# Design review: a minibinder for a Verrucomicrobiota transcriptional repressor

The target was a transcriptional repressor from Verrucomicrobiota, possibly a single domain of it.

Target sequence: MKRNTKQGEVVLEVMRSAGRPLTPLEIHQLATQEIPRLGIATTYRHLKALSESNQVVGVDYPGQPPRYEWADGQDKVHFACRSCDKLFALDDTTEDIPPAQAPKGFKVQGFEVMLYGTCPECG

Starting binder sequence: QIDLEDLLDKGSQIVEIEPGSDIELHIWPQRIGGEIFFNVHAAYSPDVDEEEILRFLEEQKLEILKLKFFRN

Every structure and outcome here reflects a computational prediction of the interface, not a laboratory measurement.

## The first strand and the contacts around target P66

The first candidate carried G11L, at a binder loop glycine that only grazed target D60. When this mutation was introduced into the starting design, predicted binding was weakened. No reliable pose emerged. The loop may have needed glycine's flexibility, or lacked room for leucine.

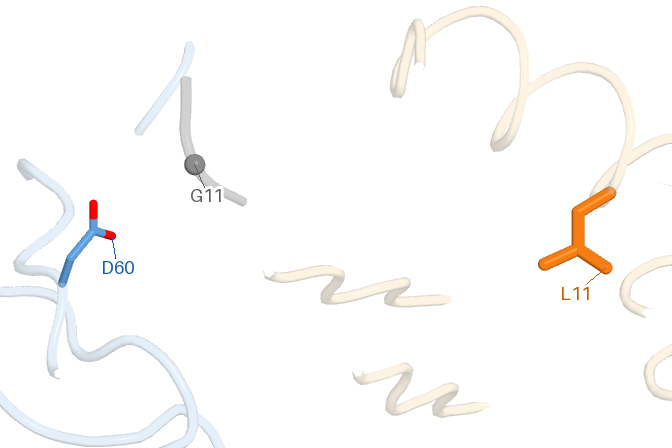
G11L laid onto the earlier pose near target D60, with the old side chain gray, the new one orange and target residues blue. Dashes in these pictures mark polar contacts in a single prediction; the text counts only contacts that most of the models share.

W28Q replaced a second-strand tryptophan that lay against target Q64, P65 and P66 and hydrogen-bonded to the Q64 backbone. In comparison to the starting design, this candidate showed a loss of predicted affinity and could not be placed with confidence. Glutamine can donate a hydrogen bond, but probably could not replace the broad ring covering the prolines.

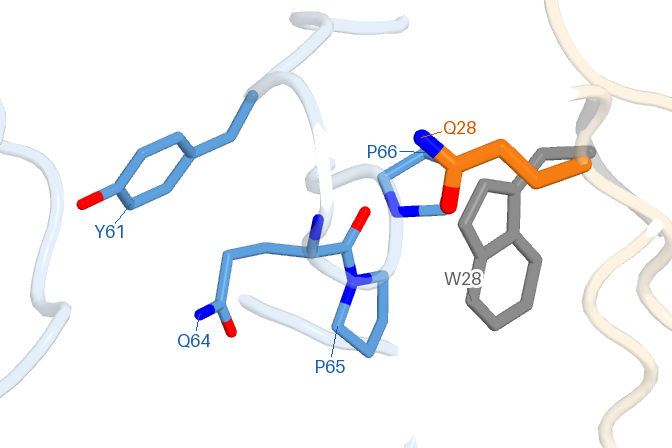
W28Q laid onto the earlier pose, with target Y61, Q64, P65 and P66.

I14P altered a first-strand isoleucine nestled against target Y44, L47, K48 and Y68. With proline there, affinity was expected to decrease, and the binding mode became uncertain. Proline lacks a backbone NH and fits strands poorly, so it may have disturbed both the sheet and the packing.

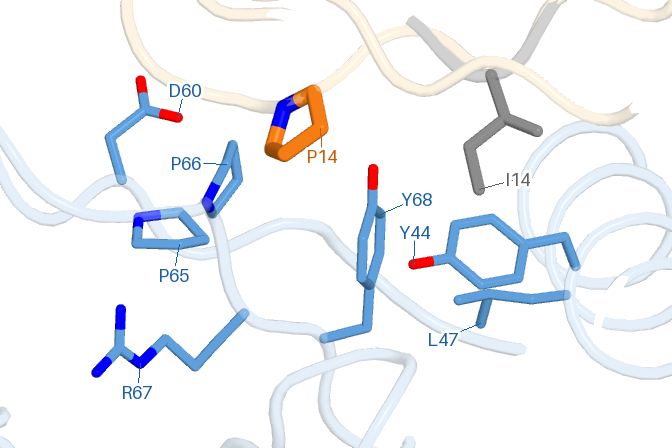
I14P laid onto the earlier pose, with target residues including Y44, L47 and Y68.

S12D changed a loop serine that touched target P66 and hydrogen-bonded to target Y68. Grafting it onto the starting design left the predicted grip essentially unchanged. Aspartate kept both interactions but brought a negative charge near target D60, perhaps offsetting any benefit. The starting design remained the current lead.

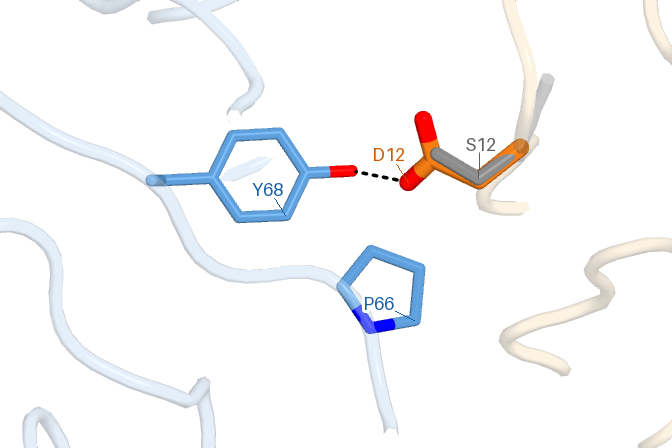
S12D beside target P66 and Y68.

## The C-terminus and the central strands

N72S shortened the binder's last residue, which rested on target G39 and I40 and hydrogen-bonded to the I40 backbone. For this mutant, modelled binding was enhanced. Serine gave up G39, kept the I40 interactions and added a backbone-to-backbone hydrogen bond with I40. The smaller side chain may have let the main chain settle closer. This candidate became the current lead.

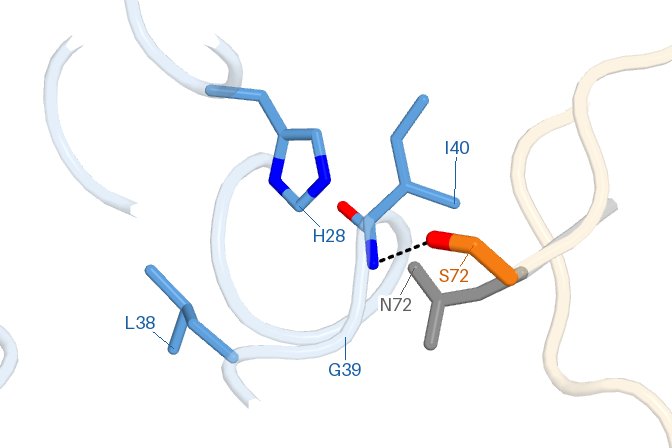
N72S with target H28, L38, G39 and I40.

E24D trimmed a second-strand glutamate that lay along target A41, Y44 and R45 and formed a salt bridge with R45. When it was introduced into the current lead, predicted binding was greatly weakened, leaving no dependable pose. Charge alone was evidently insufficient. Aspartate probably lacked the reach to cover this surface, and it is also less suited to strands.

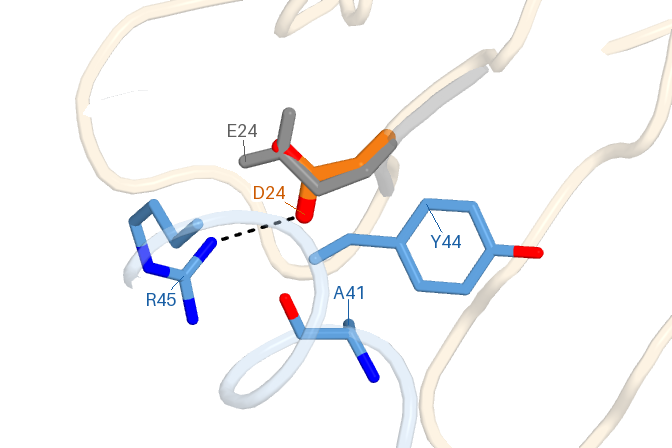
E24D facing target A41, Y44 and R45.

E24D+A43V paired the same shortening with a larger residue on the third strand, where alanine touched target I40 and Y44. Compared with the current lead, this binder showed a large loss of predicted affinity and again had no convincing placement. Valine did not rescue the aspartate, but since E24D alone was so damaging, its own effect stayed unknown.

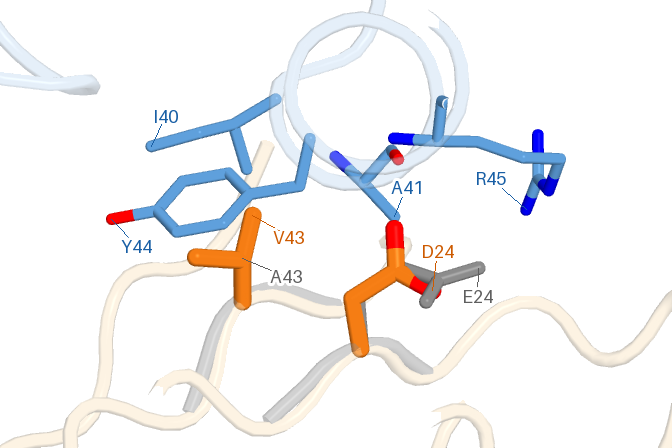
E24D+A43V laid onto the earlier pose, with target I40, A41, Y44 and R45.

H26Y enlarged a second-strand histidine that sat among target P24, Y44, P66 and Y68 and hydrogen-bonded to Y68. With this change, affinity was predicted to fall. Tyrosine kept those neighbors but bonded to the P66 backbone instead, and binder H41 lost touch with target P65. The larger ring may have crowded the site.

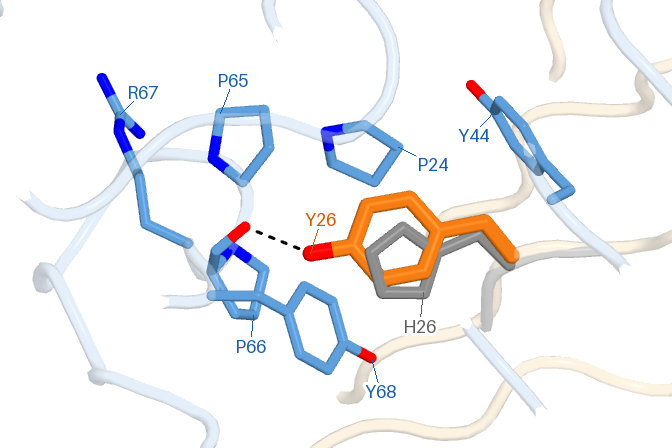
H26Y among target residues including P24, Y44, P66 and Y68.

Q13L+H26L placed leucine at that same histidine site and at a first-strand glutamine with no persistent target contact. Grafting the pair onto the current lead greatly improved its predicted grip. L26 packed against target P24, Y44, P66 and Y68 without the hydrogen bond, L13 made no lasting contact, and binder S72 lost its backbone-to-backbone bond. Leucine plausibly suited the site's proline and aromatic rings better than polar histidine did, but neither mutation was tested alone, and L13 could have helped through the fold. Both were carried into the current lead.

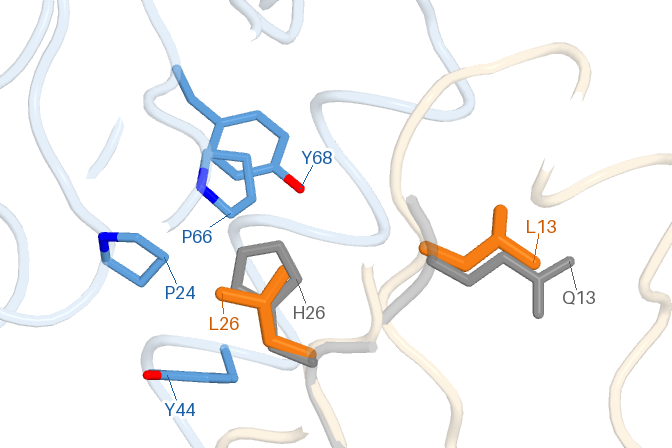
Q13L+H26L, shown with target P24, Y44, P66 and Y68.

H41Y replaced a third-strand histidine that leaned on target P65. Computed binding of this mutant was sharply diminished. Tyrosine still touched P65, so the contacts did not explain the drop.

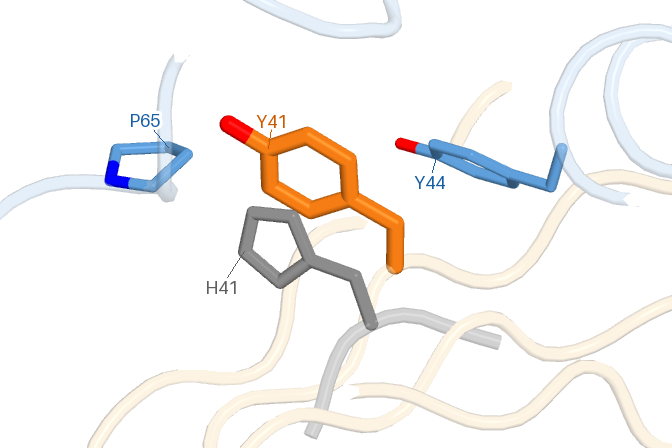
H41Y near target Y44 and P65.

W28K revisited the binder tryptophan spanning target Q64, P65 and P66. When lysine was introduced, modelled binding was greatly weakened and no trustworthy pose remained. Together with W28Q, this suggested that a flexible polar chain was a poor substitute for a flat aromatic surface.

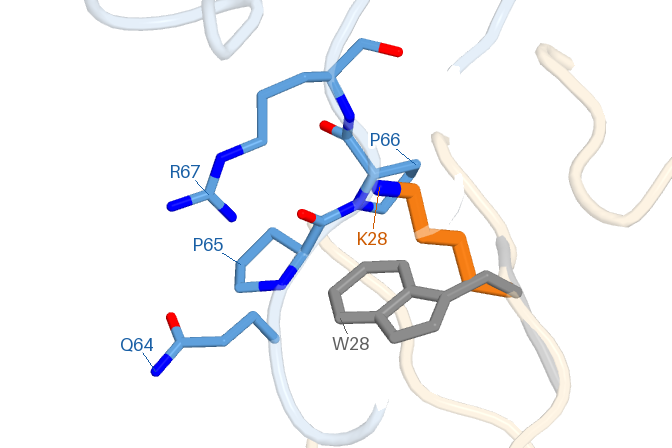
W28K laid onto the earlier pose, with target Q64, P65, P66 and R67.

## The face toward target Y44, R45 and K48

I14N+S72G changed the isoleucine that now contacted target Y44, L47 and K48, along with the terminal serine bonded to the target I40 backbone. Relative to the current lead, the candidate showed a large loss of predicted affinity. N14 touched only K48, while G72 made a backbone-to-backbone bond with I40. Binder S12 and L26 lost their interactions with target Y68, and binder D22 lost its salt bridge to target R45. A polar residue on a hydrophobic patch was the likelier cause, though the mutations were not separated.

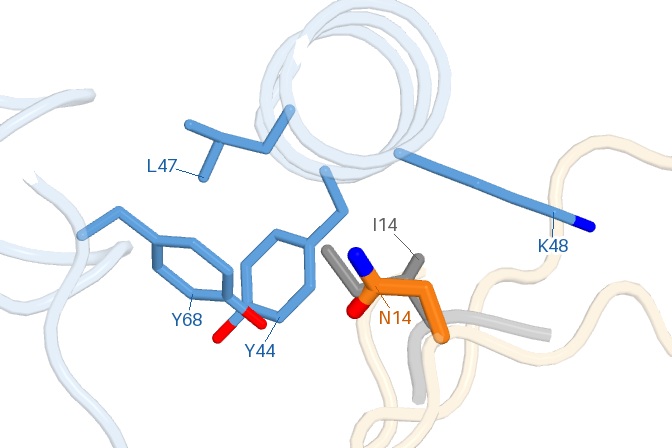
I14N with target Y44, L47, K48 and Y68.

I14L exchanged the same isoleucine for its isomer. Here, affinity was expected to decrease. Leucine kept target Y44, L47 and K48 and reached Y68, but binder L26 came away from Y44. The contacts gave no clear explanation; isoleucine's β-branching may have supported the strand better.

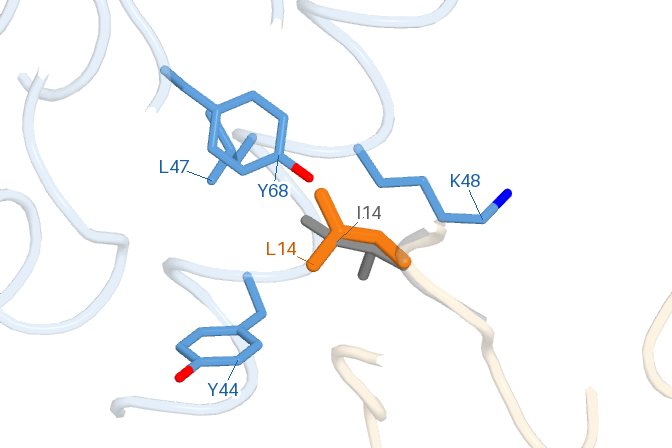
I14L against target Y44, L47, K48 and Y68.

D22K reversed the charge of a binder loop aspartate that formed a salt bridge with target R45. Grafting it onto the current lead severely loosened the predicted grip, and the complex could not be modelled with confidence. Lysine presumably turned attraction to the arginine into repulsion.

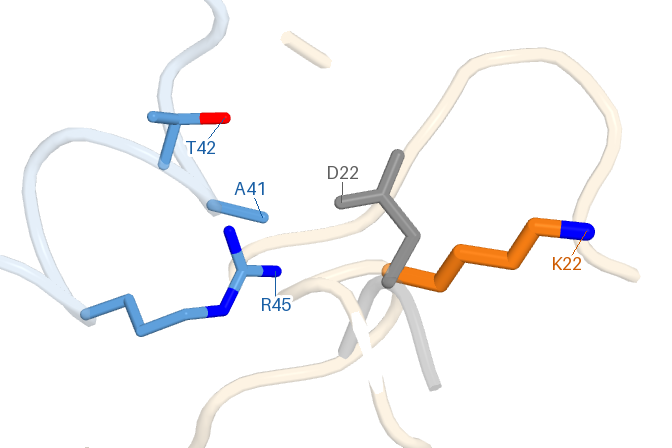
D22K laid onto the earlier pose, with target A41, T42 and R45.

I14L+L26V combined the isomer swap with a shortening of the leucine seated among target P24, Y44, P66 and Y68. Predicted binding of the double mutant was strongly diminished. V26 reached only Y44 and P66, L14 touched target L47, K48 and Y68 but not Y44, and binder S72 lost its bond to target I40. The setback exceeded that of I14L alone, suggesting that valine underfilled its site.

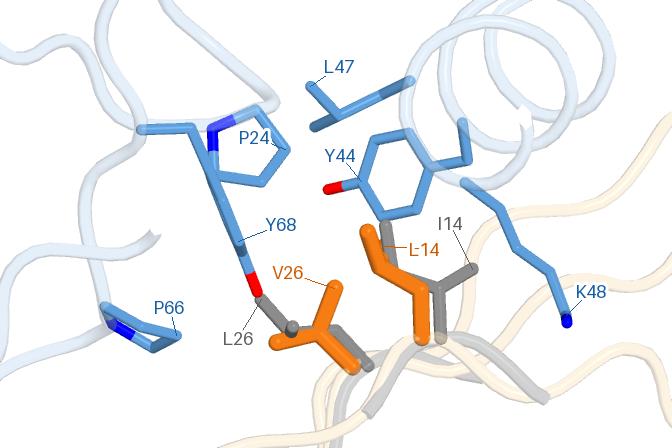
I14L+L26V with target P24, Y44, L47, K48, P66 and Y68.

E24F put an aromatic ring in place of the glutamate that lay on target A41, Y44 and R45 and paired with R45's charge. When it was introduced into the current lead, predicted binding improved. Phenylalanine gave up the salt bridge, kept that packing and extended to target K48. Binder I14 and L26 both left Y44, I14 gained target Y68, and binder S21 lost its backbone hydrogen bond to R45. Read alongside E24D, this suggested that surface coverage mattered more than charge here, with the ring lying against tyrosine and the aliphatic stems of arginine and lysine. The mutation was kept.

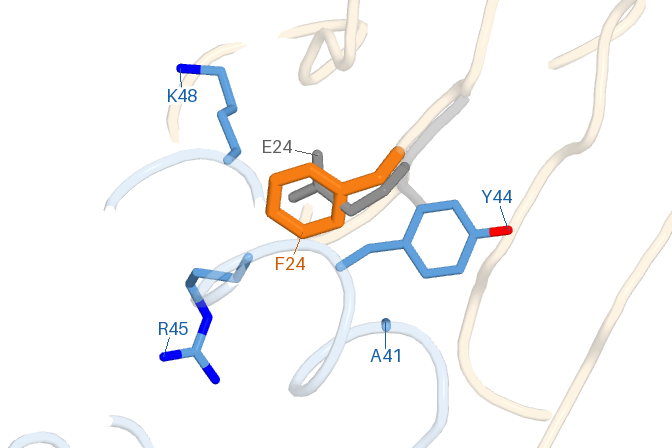
E24F against target A41, Y44, R45 and K48.

## The interface as a whole

The best design overall carried Q13L+E24F+H26L+N72S. It had a confidently modelled interface and was predicted to bind far better than the starting design.

Final binder sequence: QIDLEDLLDKGSLIVEIEPGSDIFLLIWPQRIGGEIFFNVHAAYSPDVDEEEILRFLEEQKLEILKLKFFRS

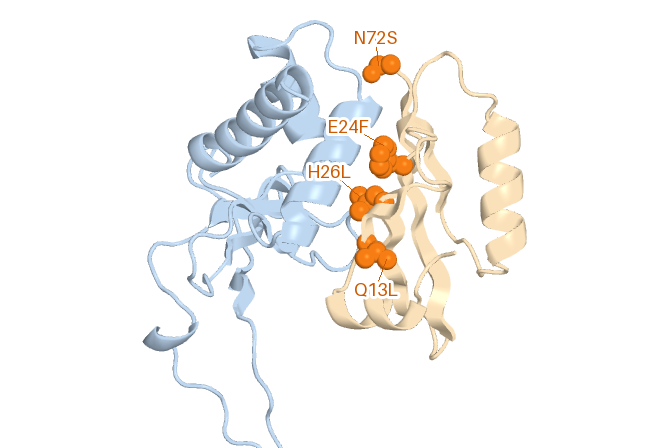
The final complex, with the target pale blue, the binder pale orange and side chains that differ from the start as orange spheres.

The predictions favored a largely hydrophobic strand face with carefully sized side chains. Binder position 24 did best with phenylalanine across target A41, Y44, R45 and K48. Position 26 favored leucine among target P24, P66 and Y68, although its gain came together with Q13L. Position 14 preferred isoleucine against target L47, K48 and Y68, and position 28 preferred tryptophan over target Q64, P65 and P66.

Around that core, the predictions supported an acidic residue at binder position 22 for target R45, histidine at 41 beside target P65, and serine at 72 bonding to the target I40 backbone. Position 12 accepted serine or aspartate as a hydrogen-bond partner for target Y68. Binder A43 packed against target I40 and Y44 but was never varied alone.

On the binder, the predictions argued against flexible polar chains at 28, positive charge at 22, aspartate at 24, tyrosine at 26 or 41, leucine at 11, and proline or even leucine at 14. Asparagine at 14 and valine at 26 also looked unfavorable, though each appeared only in a pair.